Designing an antibody Fv against a Hymenobacter DUF3630 family protein

The target is a DUF3630 family protein from Hymenobacter, possibly a single domain of it: MQIDFIEPWAAVGGEQASIEEELRRELSSDNALYGINLRALGRRVDCDDVLFETLSENVNFRLALVHLTWSGMAELRLWPSTKLFANTEEFVTQMLMDAQGYNS

The starting Fv, numbered sequentially along each chain: VH: EVQLVESGGGLVKPGGSLRLSCAASGFIFRRHEMHWVRQAPGKGLEWVSSIDSLSDYIYYADSVKGRFTISRDNSGNSLFLQMNSLRVEDTAVYYCARRPPPAPPPPGRDVEYNWGQGTLVTVSS VL: QSVLTQTPSASGTPGQRVTISCSGSRSDVPPGGAYWFQQFPGAAPQLLIYRNDQRPSGVPARFSGSKSDTSASLAISGLRSEDEAHYYCAARVPGGSGEVFGGGTKVTVL

Here is the predicted structure of the unmutated complex.
Amino acid sequence: MQIDFIEPWAAVGGEQASIEEELRRELSSDNALYGINLRALGRRVDCDDVLFETLSENVNFRLALVHLTWSGMAELRLWPSTKLFANTEEFVTQMLMDAQGYNS
Amino acid sequence: EVQLVESGGGLVKPGGSLRLSCAASGFIFRRHEMHWVRQAPGKGLEWVSSIDSLSDYIYYADSVKGRFTISRDNSGNSLFLQMNSLRVEDTAVYYCARRPPPAPPPPGRDVEYNWGQGTLVTVSS
Amino acid sequence: QSVLTQTPSASGTPGQRVTISCSGSRSDVPPGGAYWFQQFPGAAPQLLIYRNDQRPSGVPARFSGSKSDTSASLAISGLRSEDEAHYYCAARVPGGSGEVFGGGTKVTVL
């Protein structure tokens, strides 16, 4: 899956593995993403938001926007904050809104 | 040159209120996460609250939750801390700070974690 | 309740190496990377190190950071009299983007 990121969103680079490992550390069994195979695609440069792609076939979403806490530990209930998208078009709507706020 | 200038500190009785302000210049304020950190006289640093660039993610230390409210005015380049129900243990210098995200930055970008000079809040009978 | 523990003081003579440690009580690995700050008396803190071992522009190379599985360290090589200050580590904690500071280390130059 390819997305043409615009600022404040950027494609992940060498930090991809570190971001993916942090997500695994933060997910508890209460989180909707628990146990789902996810790959980092992009991140915001101005906050801790990361966009993940699901690699699992048996879920009803393709992308997840996750606000990482960077605590390095399993989080409780409401964290990390997660927004699910069925497809890239739904995320692109969010990205365009973020760009407007970032550039205003 | 990045500058953060806090104001609004002073002497207040327990149970009282104060509103702290932080005027920002020398960077594009709306693009940065901000936070308040306090330091009681002769003591270490204690994180108080943080707010992201668009006010979507707001967090508080347990010691202030329900009493303090962080906010920002991006068009006016200002960060605020409304402090209600003040207690003697809230006595501290309050610093405004620009906090970088913990994820590695894109190549070629430097990291800045800038602090103001602080404003003193004294809570005493 | 201490989440990050620092040795309260350290000392050395000019030219020596001083190492300060910062250990967590709740993390086997310092998450998100540790920050290190320098604070002179009467002044605001200043960033020395981020993400365990990264030095921002303008911070002298004699300041270096490292980490092990459970702790972070700051080293000051070639100690100078102007390095006499308090040094704080900081890291993120669970429950949002919360942050905790260590108790601080006073470095004295003899």

Nobody has measured binding here; all structures and outcomes are computed predictions.

1. The first variant combines VL Gly32Ser in CDR-L1 with VL Arg92Lys in CDR-L3. Gly32 grazes the target's Trp70, while Arg92 rests against it and forms a salt bridge with target Asp48. The prediction suggests better binding, and the pair becomes the running best. Ser32 still grazes Trp70; Lys92 keeps the ring contact but loses the salt bridge. The contacts don't explain the gain, and neither change can be credited alone.

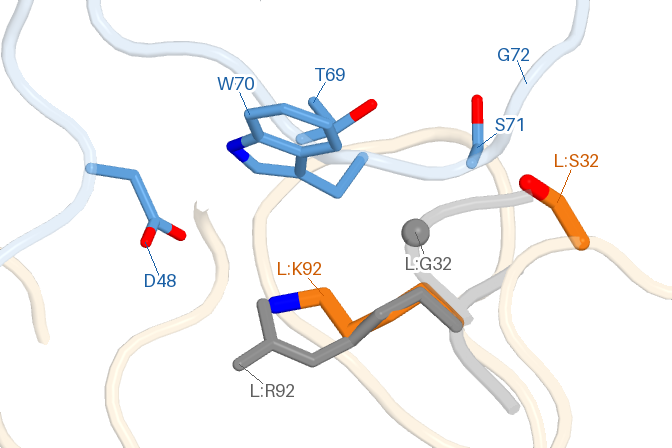
VL Arg92Lys and Gly32Ser near target Asp48 and Trp70, with old side chains gray, new ones orange and target residues blue. The close-ups each come from a single predicted structure, whose polar contacts are dashed; the discussion ignores those that don't recur across predictions.

2. Next come VH Tyr57His in CDR-H2 and VL Ser32Tyr. Tyr57 hydrogen-bonds to target Asp49 and lies against it and His67; Ser32 brushes Trp70. This variant should bind less avidly than the running best, so it is dropped. His57 hydrogen-bonds to both Asp49 and His67 but loses the packing with Asp49, while Tyr32 reaches target Arg25 and Gly72. The smaller ring at 57 or the bulk at 32 could be responsible.

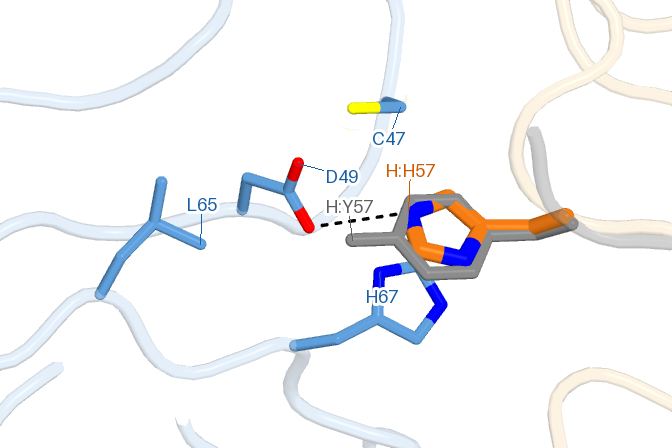
VH Tyr57His beside target Asp49 and His67.

3. VH Arg30Tyr replaces a CDR-H1 residue that hydrogen-bonds to the backbone of target Tyr102 and touches Ser104. Placed in the running best, it shifts predicted binding very unfavorably and is discarded. Tyr30 leans on Tyr102 without the hydrogen bond. A rigid ring probably cannot present a donor to this helix end as a flexible side chain can.

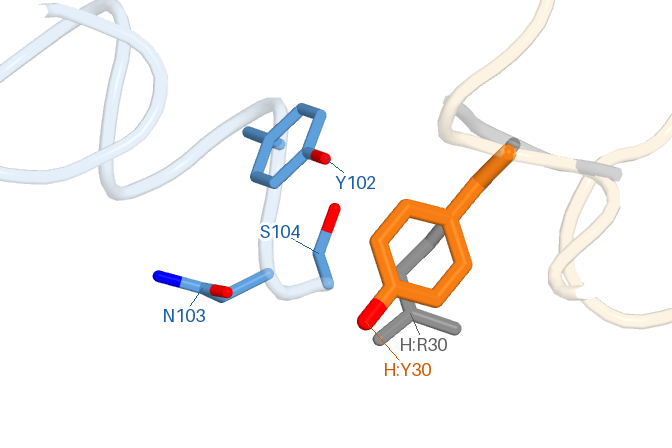
VH Arg30Tyr with target Tyr102, Asn103 and Ser104.

4. VL Pro94Trp alters a CDR-L3 proline that sits against target Ser71 and Met73. It likely makes a looser binder than the running best, so proline stays. Trp94 retains only the Met73 contact. The compact proline may fit this target loop better, and may also hold CDR-L3 in shape.

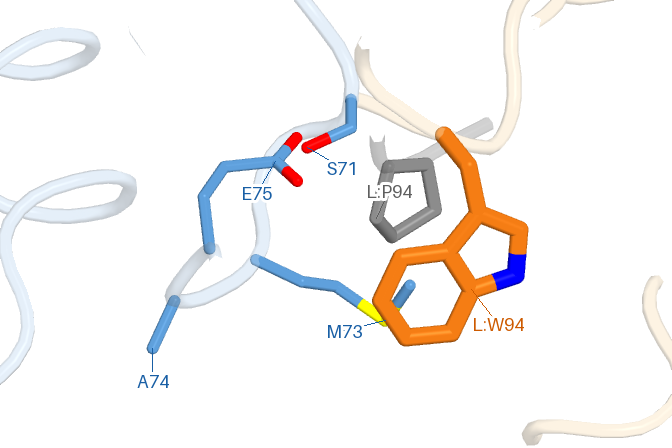
VL Pro94Trp near target Ser71 and Met73.

5. VL Ser32Asn revisits the serine that skims target Trp70. The thing to know is that it leaves the predicted interaction about where it was, and it is not kept. Asn32 gains a hydrogen bond to the Trp70 backbone and a contact with Ser71. Perhaps that bond only replaces one to water.

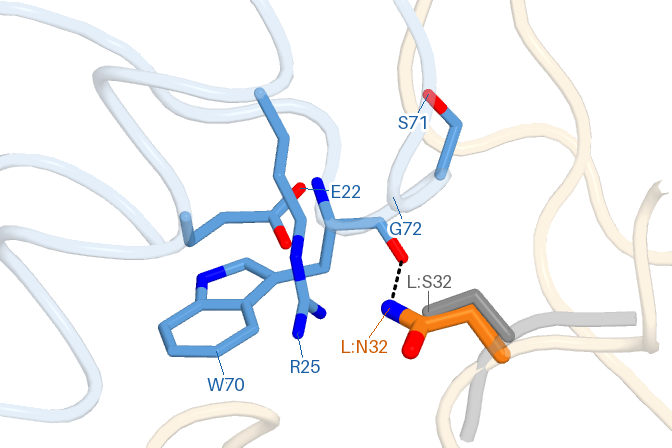
VL Ser32Asn beside target Trp70 and Ser71.

6. This variant pairs VH Pro102Arg in CDR-H3 with VL Gly33Asn in CDR-L1. Pro102 lies against target Asp48 and Trp70, and Gly33 has no consistent contact. Afterward the binder is expected to hold on more tightly than the running best, and both changes carry forward. Arg102 keeps the Trp70 contact and makes a backbone hydrogen bond to Asp48, plausibly because it has the amide hydrogen that proline lacks. Asn33 nestles against Trp70 and bonds to its backbone, while VL Lys92 switches from Trp70 to target Thr69. Either change, or both, could supply the gain.

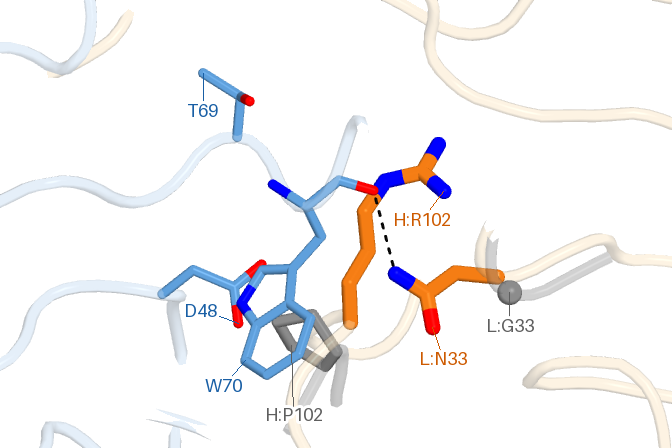
VH Pro102Arg and VL Gly33Asn around target Asp48, Thr69 and Trp70.

7. VH Arg31Phe swaps a CDR-H1 arginine that rests on target Tyr102 and hydrogen-bonds to Asn103. Modelling suggests poorer binding, so the running best stands. Phe31 still meets Tyr102, but its side chain has no donor for Asn103, which is the likely cost.

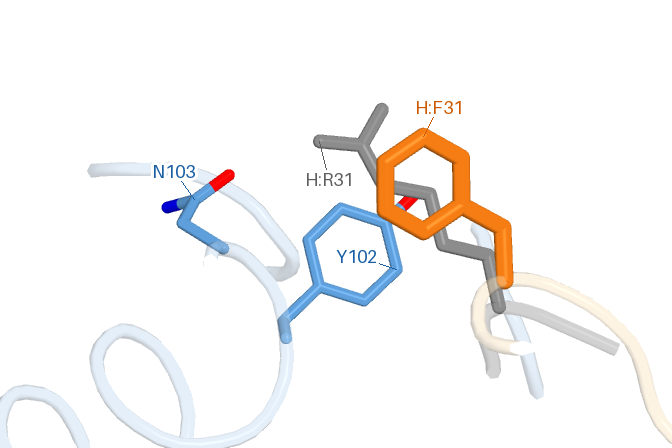
VH Arg31Phe with target Tyr102 and Asn103.

8. Here VH Leu54Val in CDR-H2 comes with VL Arg51Thr in CDR-L2. Leu54 fits against Asp98 and Gly101 on a target helix, while Arg51 makes no lasting contact. The variant should bind far less avidly than the running best and is dropped. Neither new residue holds a target contact. VH Ser53 also loses its hydrogen bond to target Asp46, and VH Arg30 shifts its backbone bond from Tyr102 to Gly101. Valine may be too short to seat this region, though the VL change could contribute.

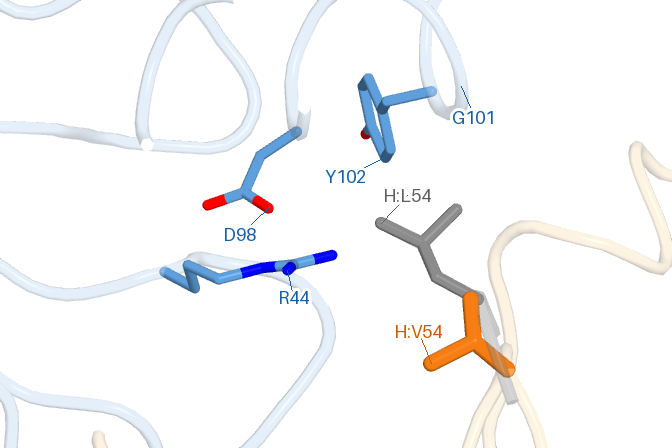
VH Leu54Val near target Asp98, Gly101 and Tyr102.

9. VH Ala103Gly trims a CDR-H3 residue that touches target Trp70 and makes a backbone hydrogen bond to Asp48. It shifts predicted binding favorably and joins the running best. Gly103 keeps the bond and gives up the Trp70 contact. Extra backbone freedom might help the loop settle, but the contacts show no clear cause.

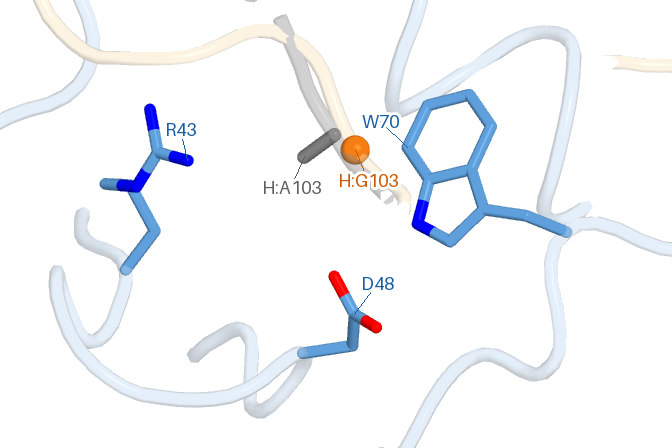
VH Ala103Gly among target Arg43, Asp48 and Trp70.

10. VL Glu99Asp shortens a CDR-L3 residue with no persistent target contact. It likely makes a tighter binder than the running best, and it is kept. Asp99 also stays off the target, so the contacts offer no explanation.

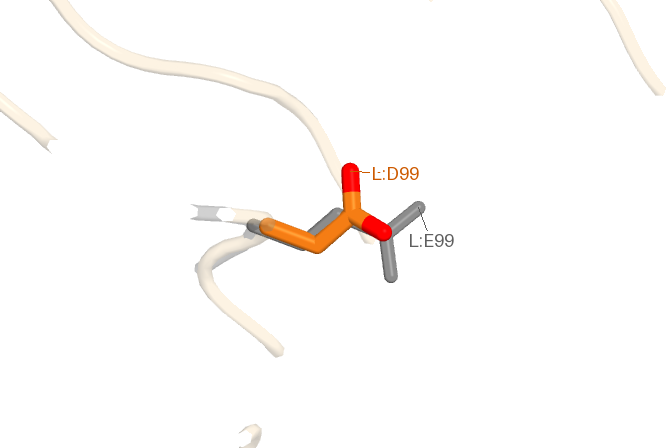
VL Glu99Asp, with no target residue close enough to draw.

11. VL Ser32Glu changes a serine that now just brushes target Gly72. The predicted interaction is essentially left alone, and serine stays. Glu32 forms a salt bridge with target Arg25 and touches Ser71 and Gly72. The cost of stripping water from the charges may cancel the benefit.

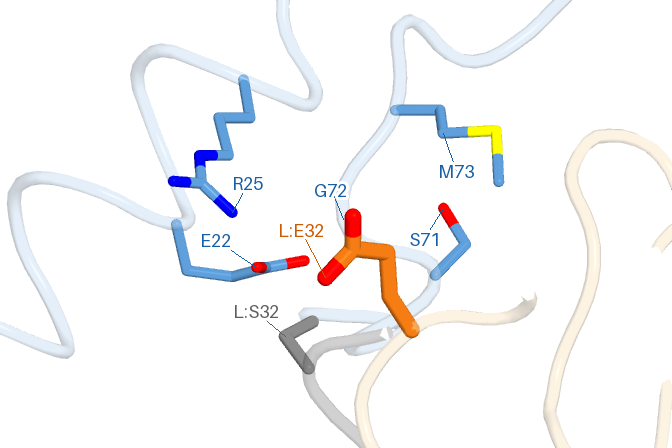
VL Ser32Glu with target Arg25, Ser71 and Gly72.

12. VL Asp28Asn removes a charge from a CDR-L1 position that doesn't engage the target. Afterward the binder is expected to hold on about as tightly as the running best, which is unchanged. Asn28 makes no regular contact either, so this charge seems to matter little.

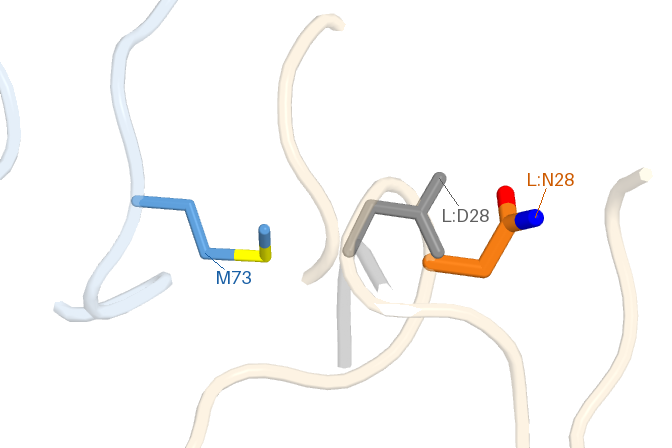
VL Asp28Asn, with target Met73 nearby.

13. VH Gly103Leu adds bulk where glycine offers only its backbone bond to target Asp48. The prediction suggests roughly unchanged binding, so glycine remains. Leu103 keeps the bond and tucks in among target Ile19, Arg43, Asp48, Val50 and Trp70. There is evidently room here. Leucine's packing may offset the loss of glycine's flexibility, whereas alanine's methyl may be too small to do so.

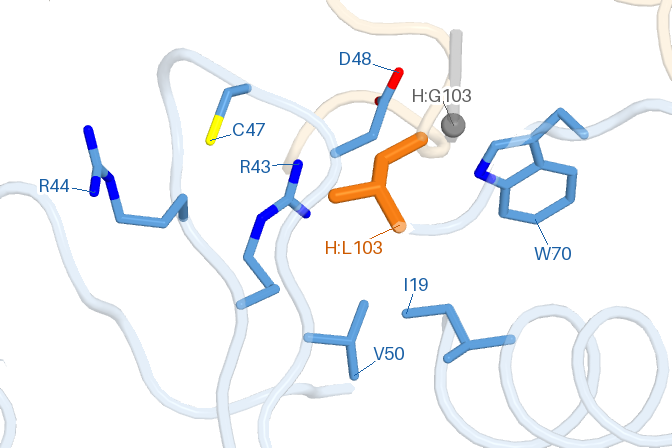
VH Gly103Leu among target Ile19, Arg43, Asp48, Val50 and Trp70.

14. VH Arg30Gln returns to the arginine that bonds to the target Tyr102 backbone and touches Ser104. This variant should bind about as avidly as the running best and is not adopted. Gln30 hydrogen-bonds to the backbones of both residues. Together with the tyrosine result, this suggests that a flexible donor matters more than positive charge.

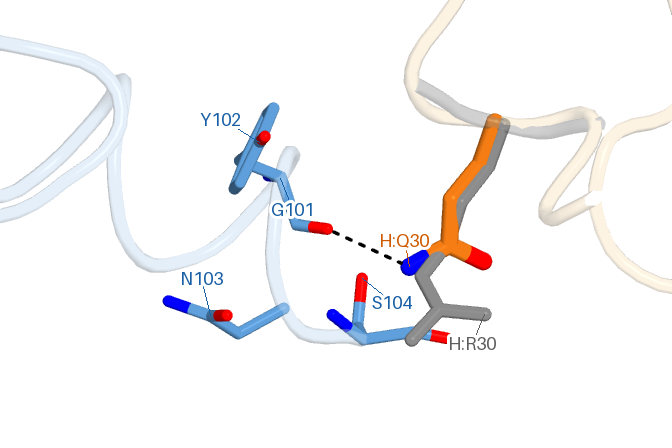
VH Arg30Gln beside target Tyr102 and Ser104.

15. VL Pro30Leu in CDR-L1 is paired with VL Arg51Lys. Pro30 lightly touches target Met73, and Arg51 skims Ser18 and Trp70. The pair leaves predicted binding about where it was and is not carried forward. Neither replacement keeps a contact. VL Pro31 and Ser32 gain contacts along the target's Ser71 to Met73 stretch, while VH Tyr59 loses target Trp79, so small gains and losses may balance.

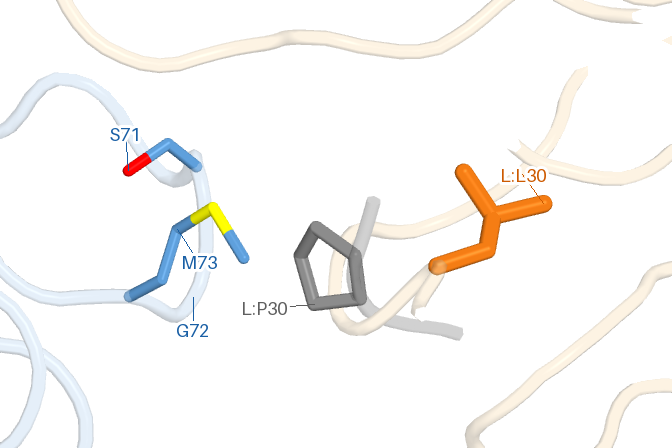
VL Pro30Leu near target Ser71, Gly72 and Met73.

16. VH Arg109Lys changes a CDR-H3 arginine that formed a salt bridge with target Glu7 in the starting design but has no stable contact now. The binder is likely neither tighter nor looser, and arginine stays. Lys109 doesn't engage the target either, consistent with a like-for-like swap outside the contact area.

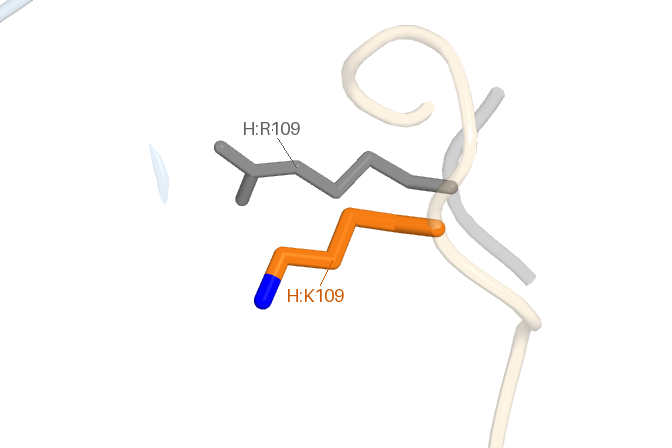
VH Arg109Lys, with no target residue within drawing range.

The overall best is variant 10, carrying VH Pro102Arg and Ala103Gly with VL Gly32Ser, Gly33Asn, Arg92Lys and Glu99Asp. It is predicted to bind far better than the start, with a confidently modelled interface.

Its sequence is: VH: EVQLVESGGGLVKPGGSLRLSCAASGFIFRRHEMHWVRQAPGKGLEWVSSIDSLSDYIYYADSVKGRFTISRDNSGNSLFLQMNSLRVEDTAVYYCARRPPRGPPPPGRDVEYNWGQGTLVTVSS VL: QSVLTQTPSASGTPGQRVTISCSGSRSDVPPSNAYWFQQFPGAAPQLLIYRNDQRPSGVPARFSGSKSDTSASLAISGLRSEDEAHYYCAAKVPGGSGDVFGGGTKVTVL

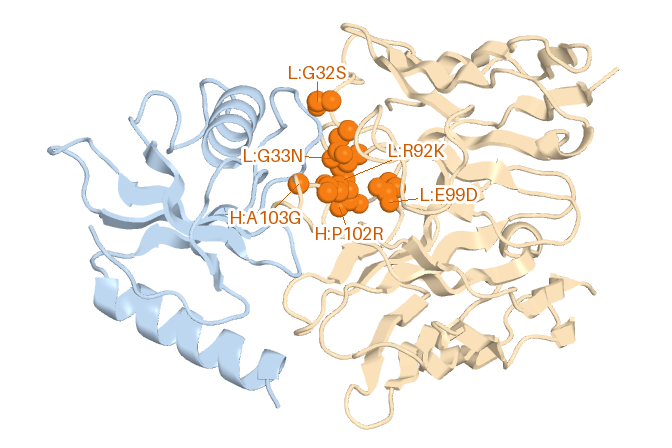
The final complex, with the target pale blue, the binder pale orange and side chains that differ from the start as orange spheres.

So what does this target want? At its C-terminal end, around Tyr102 to Ser104, the predictions favor flexible hydrogen-bond donors: Arg or Gln at VH 30 and Arg at VH 31. In CDR-H2 they favor keeping Leu54 against the target helix and Tyr57 against Asp49 and His67, though both were only changed in pairs.

Around target Asp48 and Trp70, they favor backbone hydrogen bonds from CDR-H3, with Arg at VH 102 and Gly or Leu at VH 103. Arg102 arrived with VL Asn33, and VL Lys92 with Ser32, so those are supported only as pairs. VL 94 is best left as a compact proline against target Ser71 and Met73, and VL 99 does better as Asp for no visible reason.

The predictions argue against aromatic replacements at VH 30, VH 31 and VL 94, and against the combinations of VH Val54 with VL Thr51 and VH His57 with VL Tyr32. They give no reason to chase extra polar contacts at VL 32, where neither a new hydrogen bond nor a salt bridge improves predicted binding.